# Mutational analysis of a minibinder against Prophage PssSM-02

The target is Prophage PssSM-02, from *Pseudomonas*.

Target sequence: MGQRQTQILKHDLKAVAEDLKWASVDLVQIAERLRGTENESDAWAILRIVGVLINGEDRLSKYAAEVKSGRIARSKA

Starting binder sequence: MTFEERVYEAAFETSSEYGLDPEDRGEAVRIAARFLRENADTTSEEELERAFEALRRKLRAFAERAARRRAQ

Modelled complex:
Amino acid sequence: MGQRQTQILKHDLKAVAEDLKWASVDLVQIAERLRGTENESDAWAILRIVGVLINGEDRLSKYAAEVKSGRIARSKA
Amino acid sequence: MTFEERVYEAAFETSSEYGLDPEDRGEAVRIAARFLRENADTTSEEELERAFEALRRKLRAFAERAARRRAQ
Repeated sequence: MGQRQTQILKHDLKAVAEDLKWASVDLVQIAERLRGTENESDAWAILRIVGVLINGEDRLSKYAAEVKSGRIARSKA
Repeated sequence: MTFEERVYEAAFETSSEYGLDPEDRGEAVRIAARFLRENADTTSEEELERAFEALRRKLRAFAERAARRRAQ
């Protein structure tokens, strides 16, 4: 009954996780350019933000797997 | 240098040693970030140092695989 809704939800969760992954890759490149400069403190702040993005990516990937397995579902699709 | 800084430095050093491209450098840093999360509650200095040595091996193994893929 909610199989199409389940696939859409799973896809959306994975898509956002992928966006966070690629944002984190881009931020790593910026941080690396700032290391060893007068802006090194900004590099460390960016790396902290990378950690936040990775946490979000991993949580969304976990939720997508739980949607696929049926542990998470929309109740009134 | 803080433990967190040492962990990220290990990822950057390994990436530079193996000449990783930006995507793989990003992945090395992401490996380091996940390590910090997994060890956020570890307070024993000895346990942290053992875990860090395991991280260095993991980073090296990743970098070797990534470098092999690019050479092909």

All structures and outcomes described here are computed predictions, not experimental measurements.

## Round 1. Gly26 to Glu

Were the binder to take on Gly26 to Glu, the predicted result would be improved binding. Glycine, in helix 2, only grazes the target's Val25 and Val28, whereas glutamate rests against both and against Ser24. A side chain probably fills vacant space here and may also steady the helix. This variant becomes the baseline.

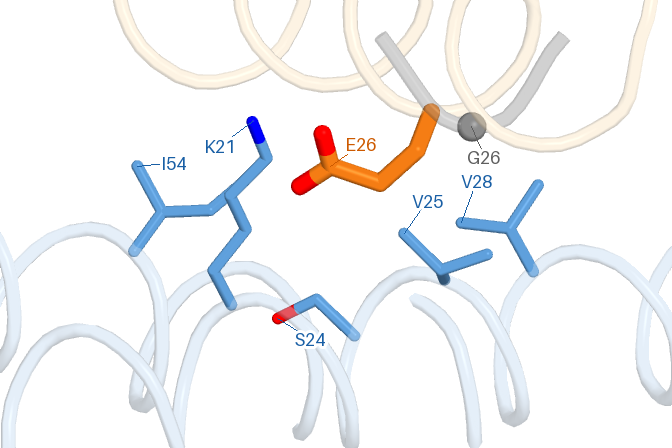
Gly26 to Glu, with the old residue in gray, the new in orange, and target Lys21, Ser24, Val25, Val28 and Ile54 in blue. Throughout, dashed lines are the polar contacts of just the one model drawn; the discussion ignores those that don't recur across predictions.

## Round 2. Glu4 to Gln and Arg37 to Lys

The variant with Glu4 to Gln and Arg37 to Lys is predicted to engage the target about as strongly as the baseline does. Position 4, in helix 1, skims target Arg48 either way. In helix 2, lysine keeps the hydrogen bond to target Asn55 but loses the salt bridge to Asp58, suggesting that this bridge is dispensable here. Neither mutation is kept.

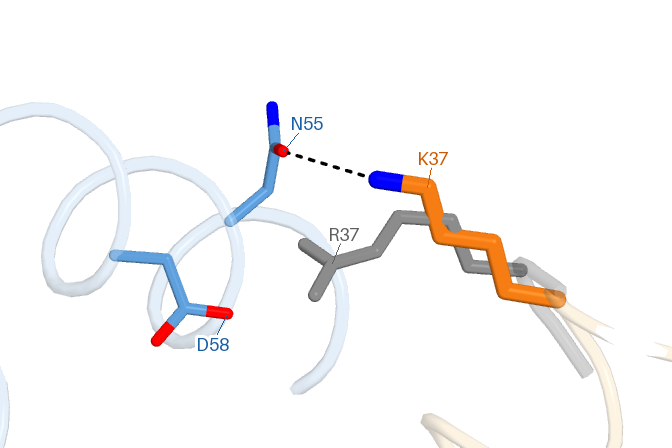
Arg37 to Lys, with target Asn55 and Asp58.

## Round 3. Glu5 to Asp

If Glu5 is changed to Asp, the binder is expected to bind worse. Both residues lie against target Trp44 from helix 1, so the contacts do not explain the loss. Aspartate's shorter reach or lower helix propensity may contribute. The baseline stands.

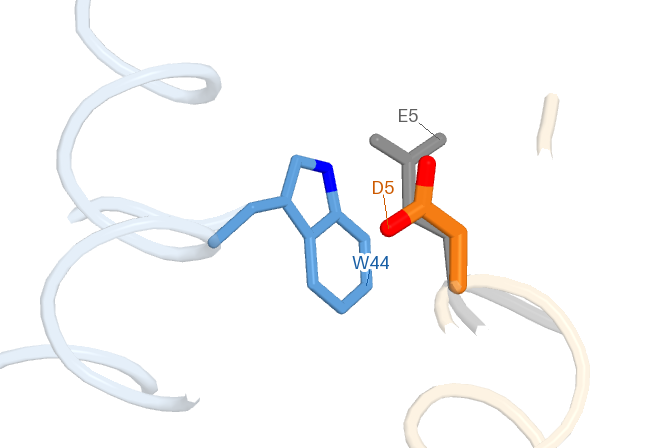
Glu5 to Asp, beside target Trp44.

## Round 4. Glu5 to Gln and Glu26 to Tyr

Were the binder to adopt Glu5 to Gln and Glu26 to Tyr, modelled binding would improve. Glutamine preserves the contact with target Trp44. Tyrosine keeps the target's Ser24 and Val25, gives up Val28, reaches Lys21 and Ile54, and hydrogen-bonds to Glu57. A broad ring with a polar tip plausibly suits this mixed surface, although this round alone cannot divide the credit. Both mutations enter the baseline.

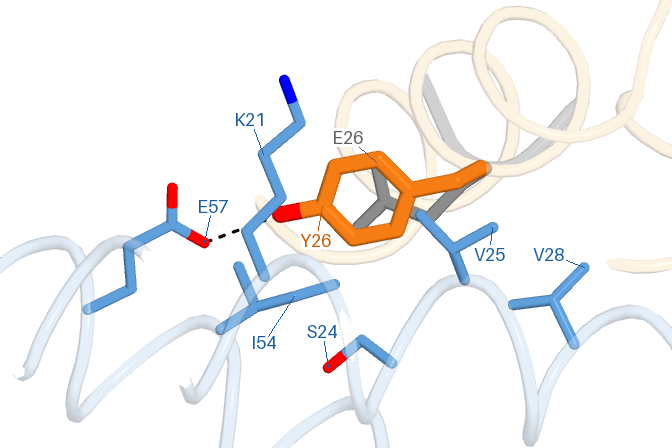
Glu26 to Tyr, among target Lys21, Ser24, Val25, Val28, Ile54 and Glu57.

## Round 5. Glu9 to Ala and Phe12 to Leu

The variant with Glu9 to Ala and Phe12 to Leu is predicted to engage the target more strongly than the baseline does. Both helix 1 side chains shrink. Alanine forfeits a salt bridge to target Arg35 and most contact with Trp44, while leucine stays against target Glu32 and Arg35 but leaves Leu47.

Elsewhere, binder Tyr8 trades contact with target Trp44 for a hydrogen bond to the Leu47 backbone, binder Ala33 meets target Ile54, and binder Arg30 loses its bridge to target Glu57. Reduced bulk may let the helices settle differently, but neither mutation is isolated. Both are carried forward.

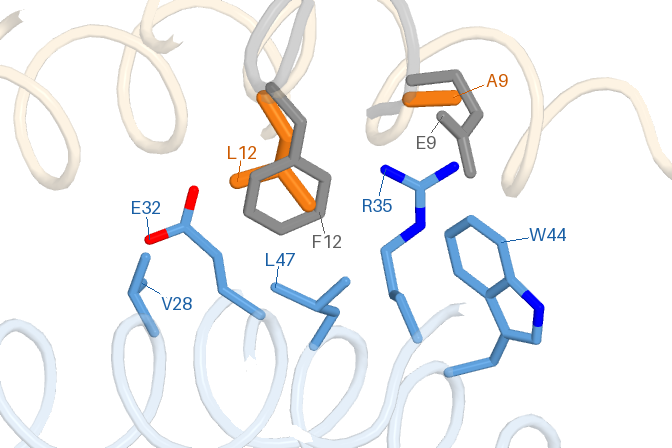
Glu9 to Ala and Phe12 to Leu, with target Val28, Glu32, Arg35, Trp44 and Leu47.

## Round 6. Ala9 to Ser and Phe52 to Tyr

If Ala9 to Ser and Phe52 to Tyr are made, the binder is expected to bind about equally well. Serine, like alanine, only brushes target Arg35 and Trp44, and binder position 52, in helix 3, makes no lasting target contact. Neither mutation is retained.

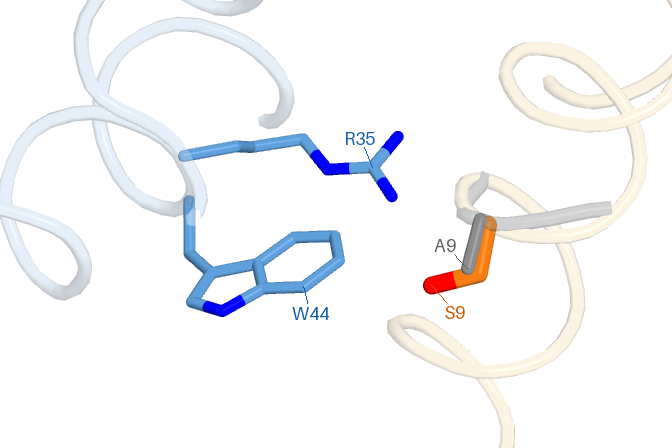
Ala9 to Ser, near target Arg35 and Trp44.

## Round 7. Ser16 to Tyr and Pro22 to Leu

Were the binder to take on Ser16 to Tyr and Pro22 to Leu, predicted binding would hardly change. In helix 1, tyrosine turns a glancing contact with target Glu32 into a close, hydrogen-bonded one. In helix 2, leucine adds target Val25 to proline's contact with Gln29. However, binder Glu23 loses packing against target Lys21 and Trp22, possibly offsetting these gains. The baseline is unchanged.

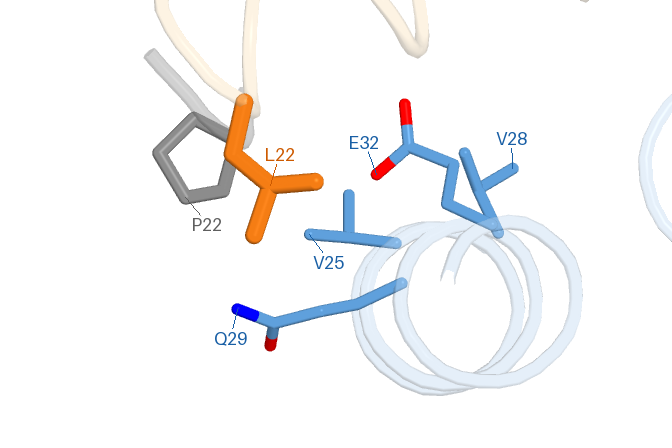
Pro22 to Leu, with target Val25, Val28, Gln29 and Glu32.

## Round 8. Gln5 to Glu

The Gln5 to Glu variant is computed to engage the target about as strongly as the baseline does. Either residue leans on target Trp44, so charge here seems to matter little. This reversion points to Tyr26 as the likely source of the gain in round 4. Gln5 stays.

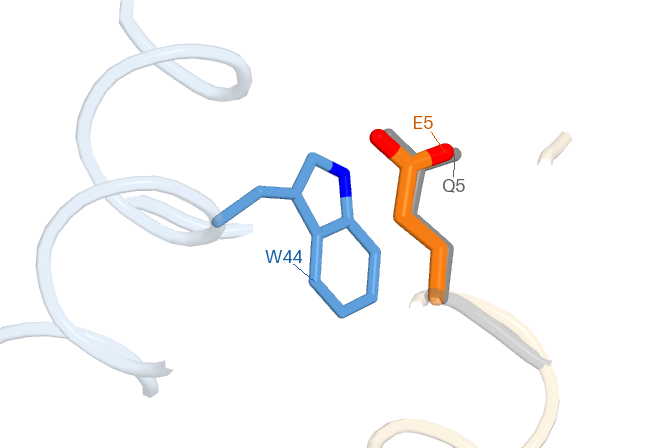
Gln5 to Glu, beside target Trp44.

## Round 9. Glu23 to Tyr

If Glu23 is changed to Tyr, the binder is predicted to bind about equally well. This helix 2 position still touches target Lys21 and Trp22 but loses its salt bridge to the lysine, for which the ring's surface may compensate. Glu23 is retained.

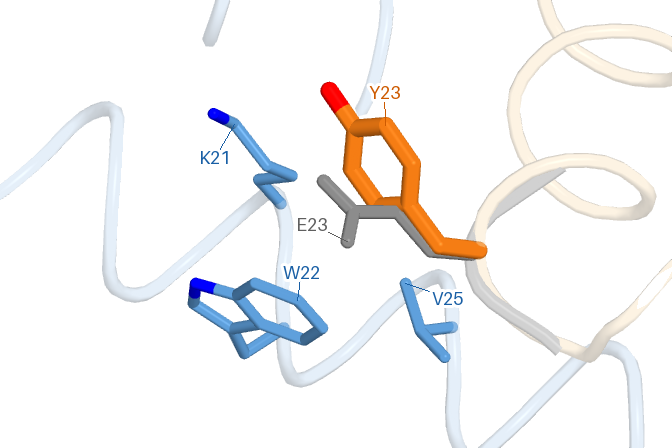
Glu23 to Tyr, with target Lys21, Trp22 and Val25.

## Round 10. Tyr8 to Trp

Were the binder to adopt Tyr8 to Trp, modelled binding would stay much the same. Tryptophan remains against target Leu47 and adds Trp44, but gives up the hydrogen bond to the Leu47 backbone. Extra nonpolar contact may balance that loss. The baseline keeps Tyr8.

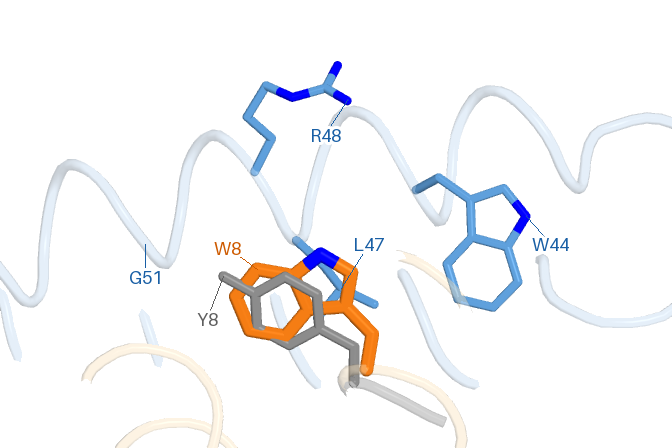
Tyr8 to Trp, with target Trp44, Leu47, Arg48 and Gly51.

## Round 11. Ala54 to Glu

The Ala54 to Glu variant of the binder is expected to engage the target about as strongly as the baseline does. Neither residue makes persistent target contact from helix 3, which probably explains the indifference. The mutation is set aside.

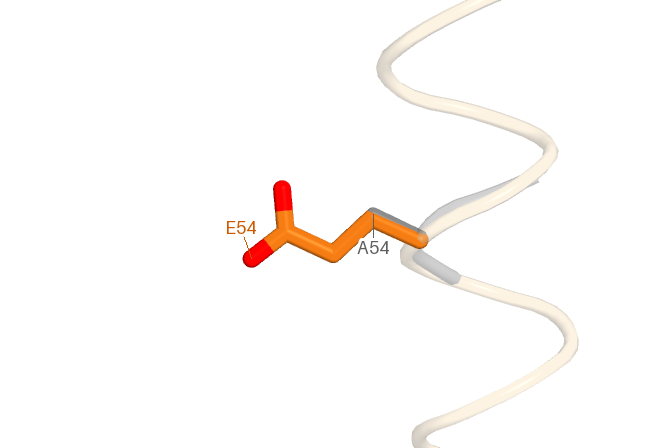
Binder Ala54 to Glu, with no target residue close enough to draw.

## Round 12. Tyr8 to Phe and Arg30 to Ile

If Tyr8 to Phe and Arg30 to Ile are made, the binder is predicted to bind worse. Phenylalanine still touches target Leu47 but lacks the hydroxyl that bonds to its backbone. Isoleucine, in helix 2, keeps contact with target Ile54 but cannot pair with Asp58. Either lost polar interaction could be responsible, and neither mutation is kept.

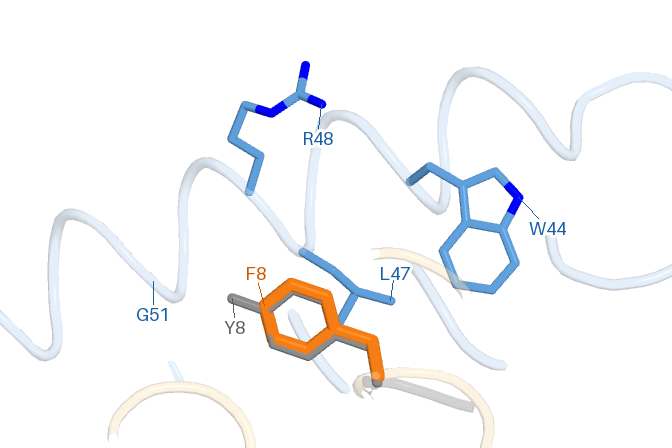
Tyr8 to Phe, with target Trp44, Leu47, Arg48 and Gly51.

## Round 13. Glu49 to Asp

Were the binder to take on Glu49 to Asp, computed binding would be essentially unchanged. The mutation conserves charge at a helix 3 position with no sustained target contact before or after. The baseline stands.

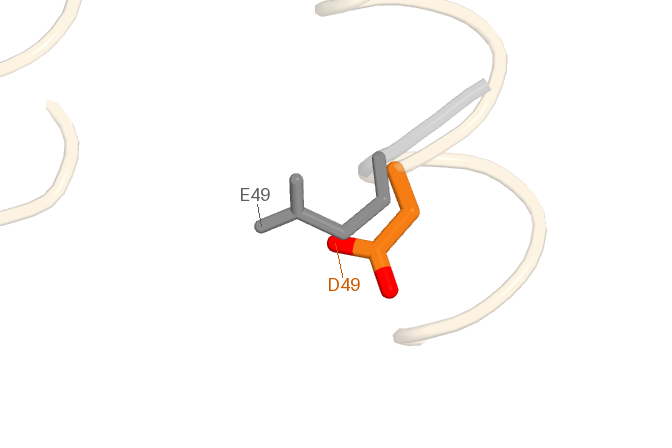
Glu49 to Asp, with no target residue near enough to show.

## Round 14. Tyr26 to Gly and Glu46 to Ala

The variant with Tyr26 to Gly and Glu46 to Ala is predicted to engage the target less strongly than the baseline does. Tyrosine's broad footprint and hydrogen bond give way to a faint touch on target Val25, and binder Arg30 switches its bridge from target Asp58 to Glu57. Position 46, in helix 3, lies outside the interface, so losing the ring is the likelier cause, though it is not isolated. Both mutations are discarded.

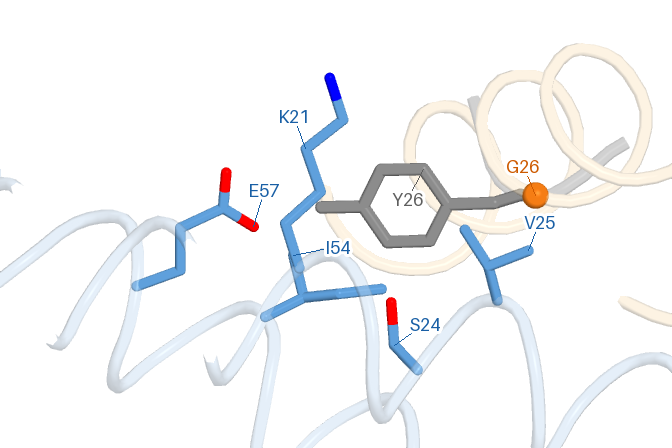
Tyr26 to Gly, with target Lys21, Ser24, Val25, Ile54 and Glu57.

## Round 15. Pro22 to Ile and Arg30 to Asn

If Pro22 to Ile and Arg30 to Asn are made, the binder is expected to bind worse. Isoleucine meets target Val25 and Gln29, as leucine does in round 7. Asparagine stays against target Ile54 but loses the salt bridge to Asp58. Together with round 12, this suggests that Arg30 matters, although it is never mutated alone. The baseline is retained.

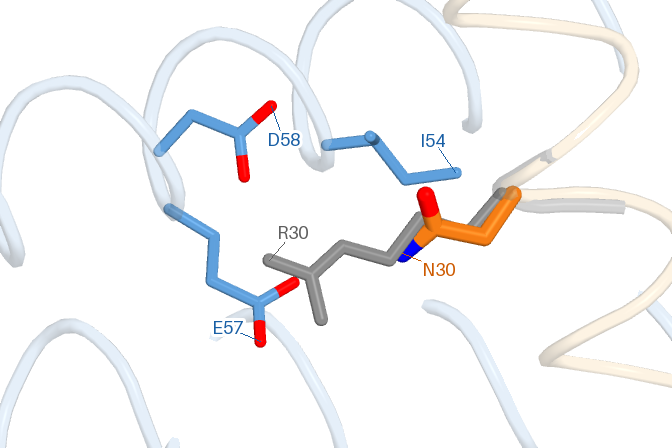
Arg30 to Asn, with target Ile54, Glu57 and Asp58.

## Round 16. Ala9 to Ser

Were the binder to adopt Ala9 to Ser alone, predicted binding would be about the same. Contact with target Arg35 and Trp44 remains marginal, as in round 6, and the hydroxyl appears to add nothing. Ala9 stays.

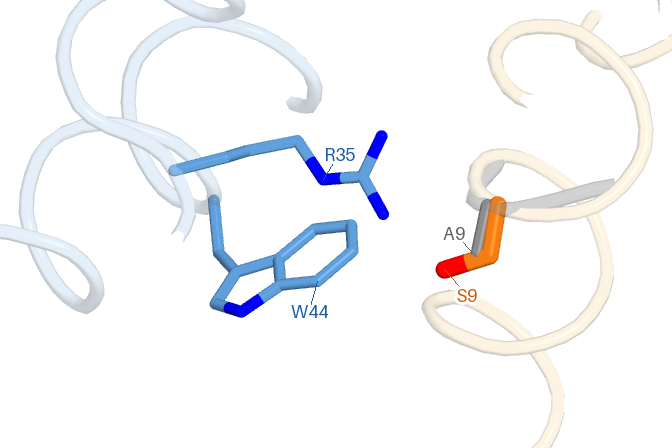
Ala9 to Ser, with target Arg35 and Trp44.

## Round 17. Val29 to Trp

The Val29 to Trp variant is predicted to engage the target far less strongly than the baseline does. Valine, in helix 2, sits against target Val28; tryptophan also reaches Leu47 and hydrogen-bonds to Glu32. Yet binder Tyr8 loses its hydrogen bond to the target backbone, and binder Ala33 parts from target Ile54. The bulky ring probably disrupts the fit gained in round 5, and the mutation is rejected.

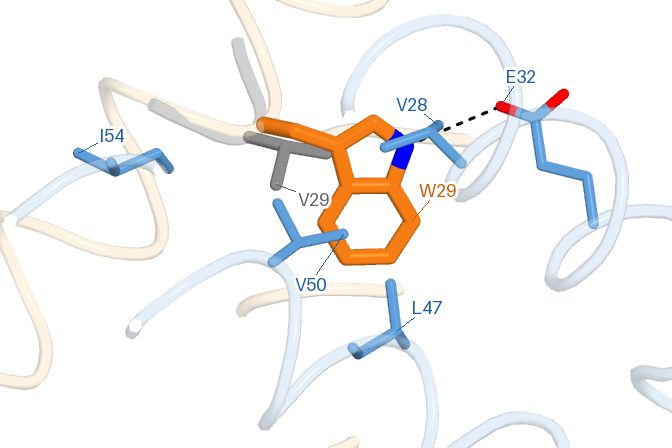
Val29 to Trp, among target Val28, Glu32, Leu47, Val50 and Ile54.

## The final design and the target's preferences

The best design is the baseline from round 5, carrying Glu5 to Gln, Glu9 to Ala, Phe12 to Leu and Gly26 to Tyr. It is predicted to bind far better than the starting binder, and its interface is modelled with confidence.

Final binder sequence: MTFEQRVYAAALETSSEYGLDPEDRYEAVRIAARFLRENADTTSEEELERAFEALRRKLRAFAERAARRRAQ

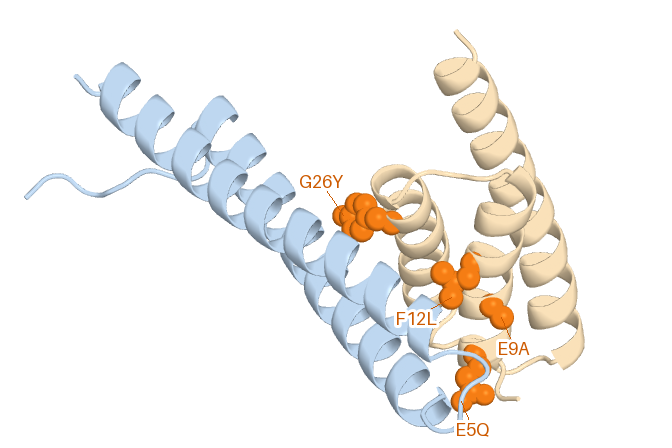
The whole final complex, with the target pale blue, the binder pale orange and side chains that differ from the start as orange spheres.

On binder helix 2, the predictions favor tyrosine at position 26, spanning the target surface from Lys21 to Ile54 and bonding to Glu57. They also favor compact valine at 29 and probably arginine at 30, which joins binder Arg34 and Arg37 around target Asp58. Binder Arg25, paired with target Glu32, is untested.

On helix 1, they favor glutamine or glutamate at 5 against target Trp44, tyrosine or tryptophan at 8 against target Leu47, and a small residue at 9 combined with leucine at 12. The helix 3 mutations tried bring no evident benefit. The predictions argue against aspartate at 5, glycine at 26, probably the loss of arginine at 30, and above all the bulk of tryptophan at 29.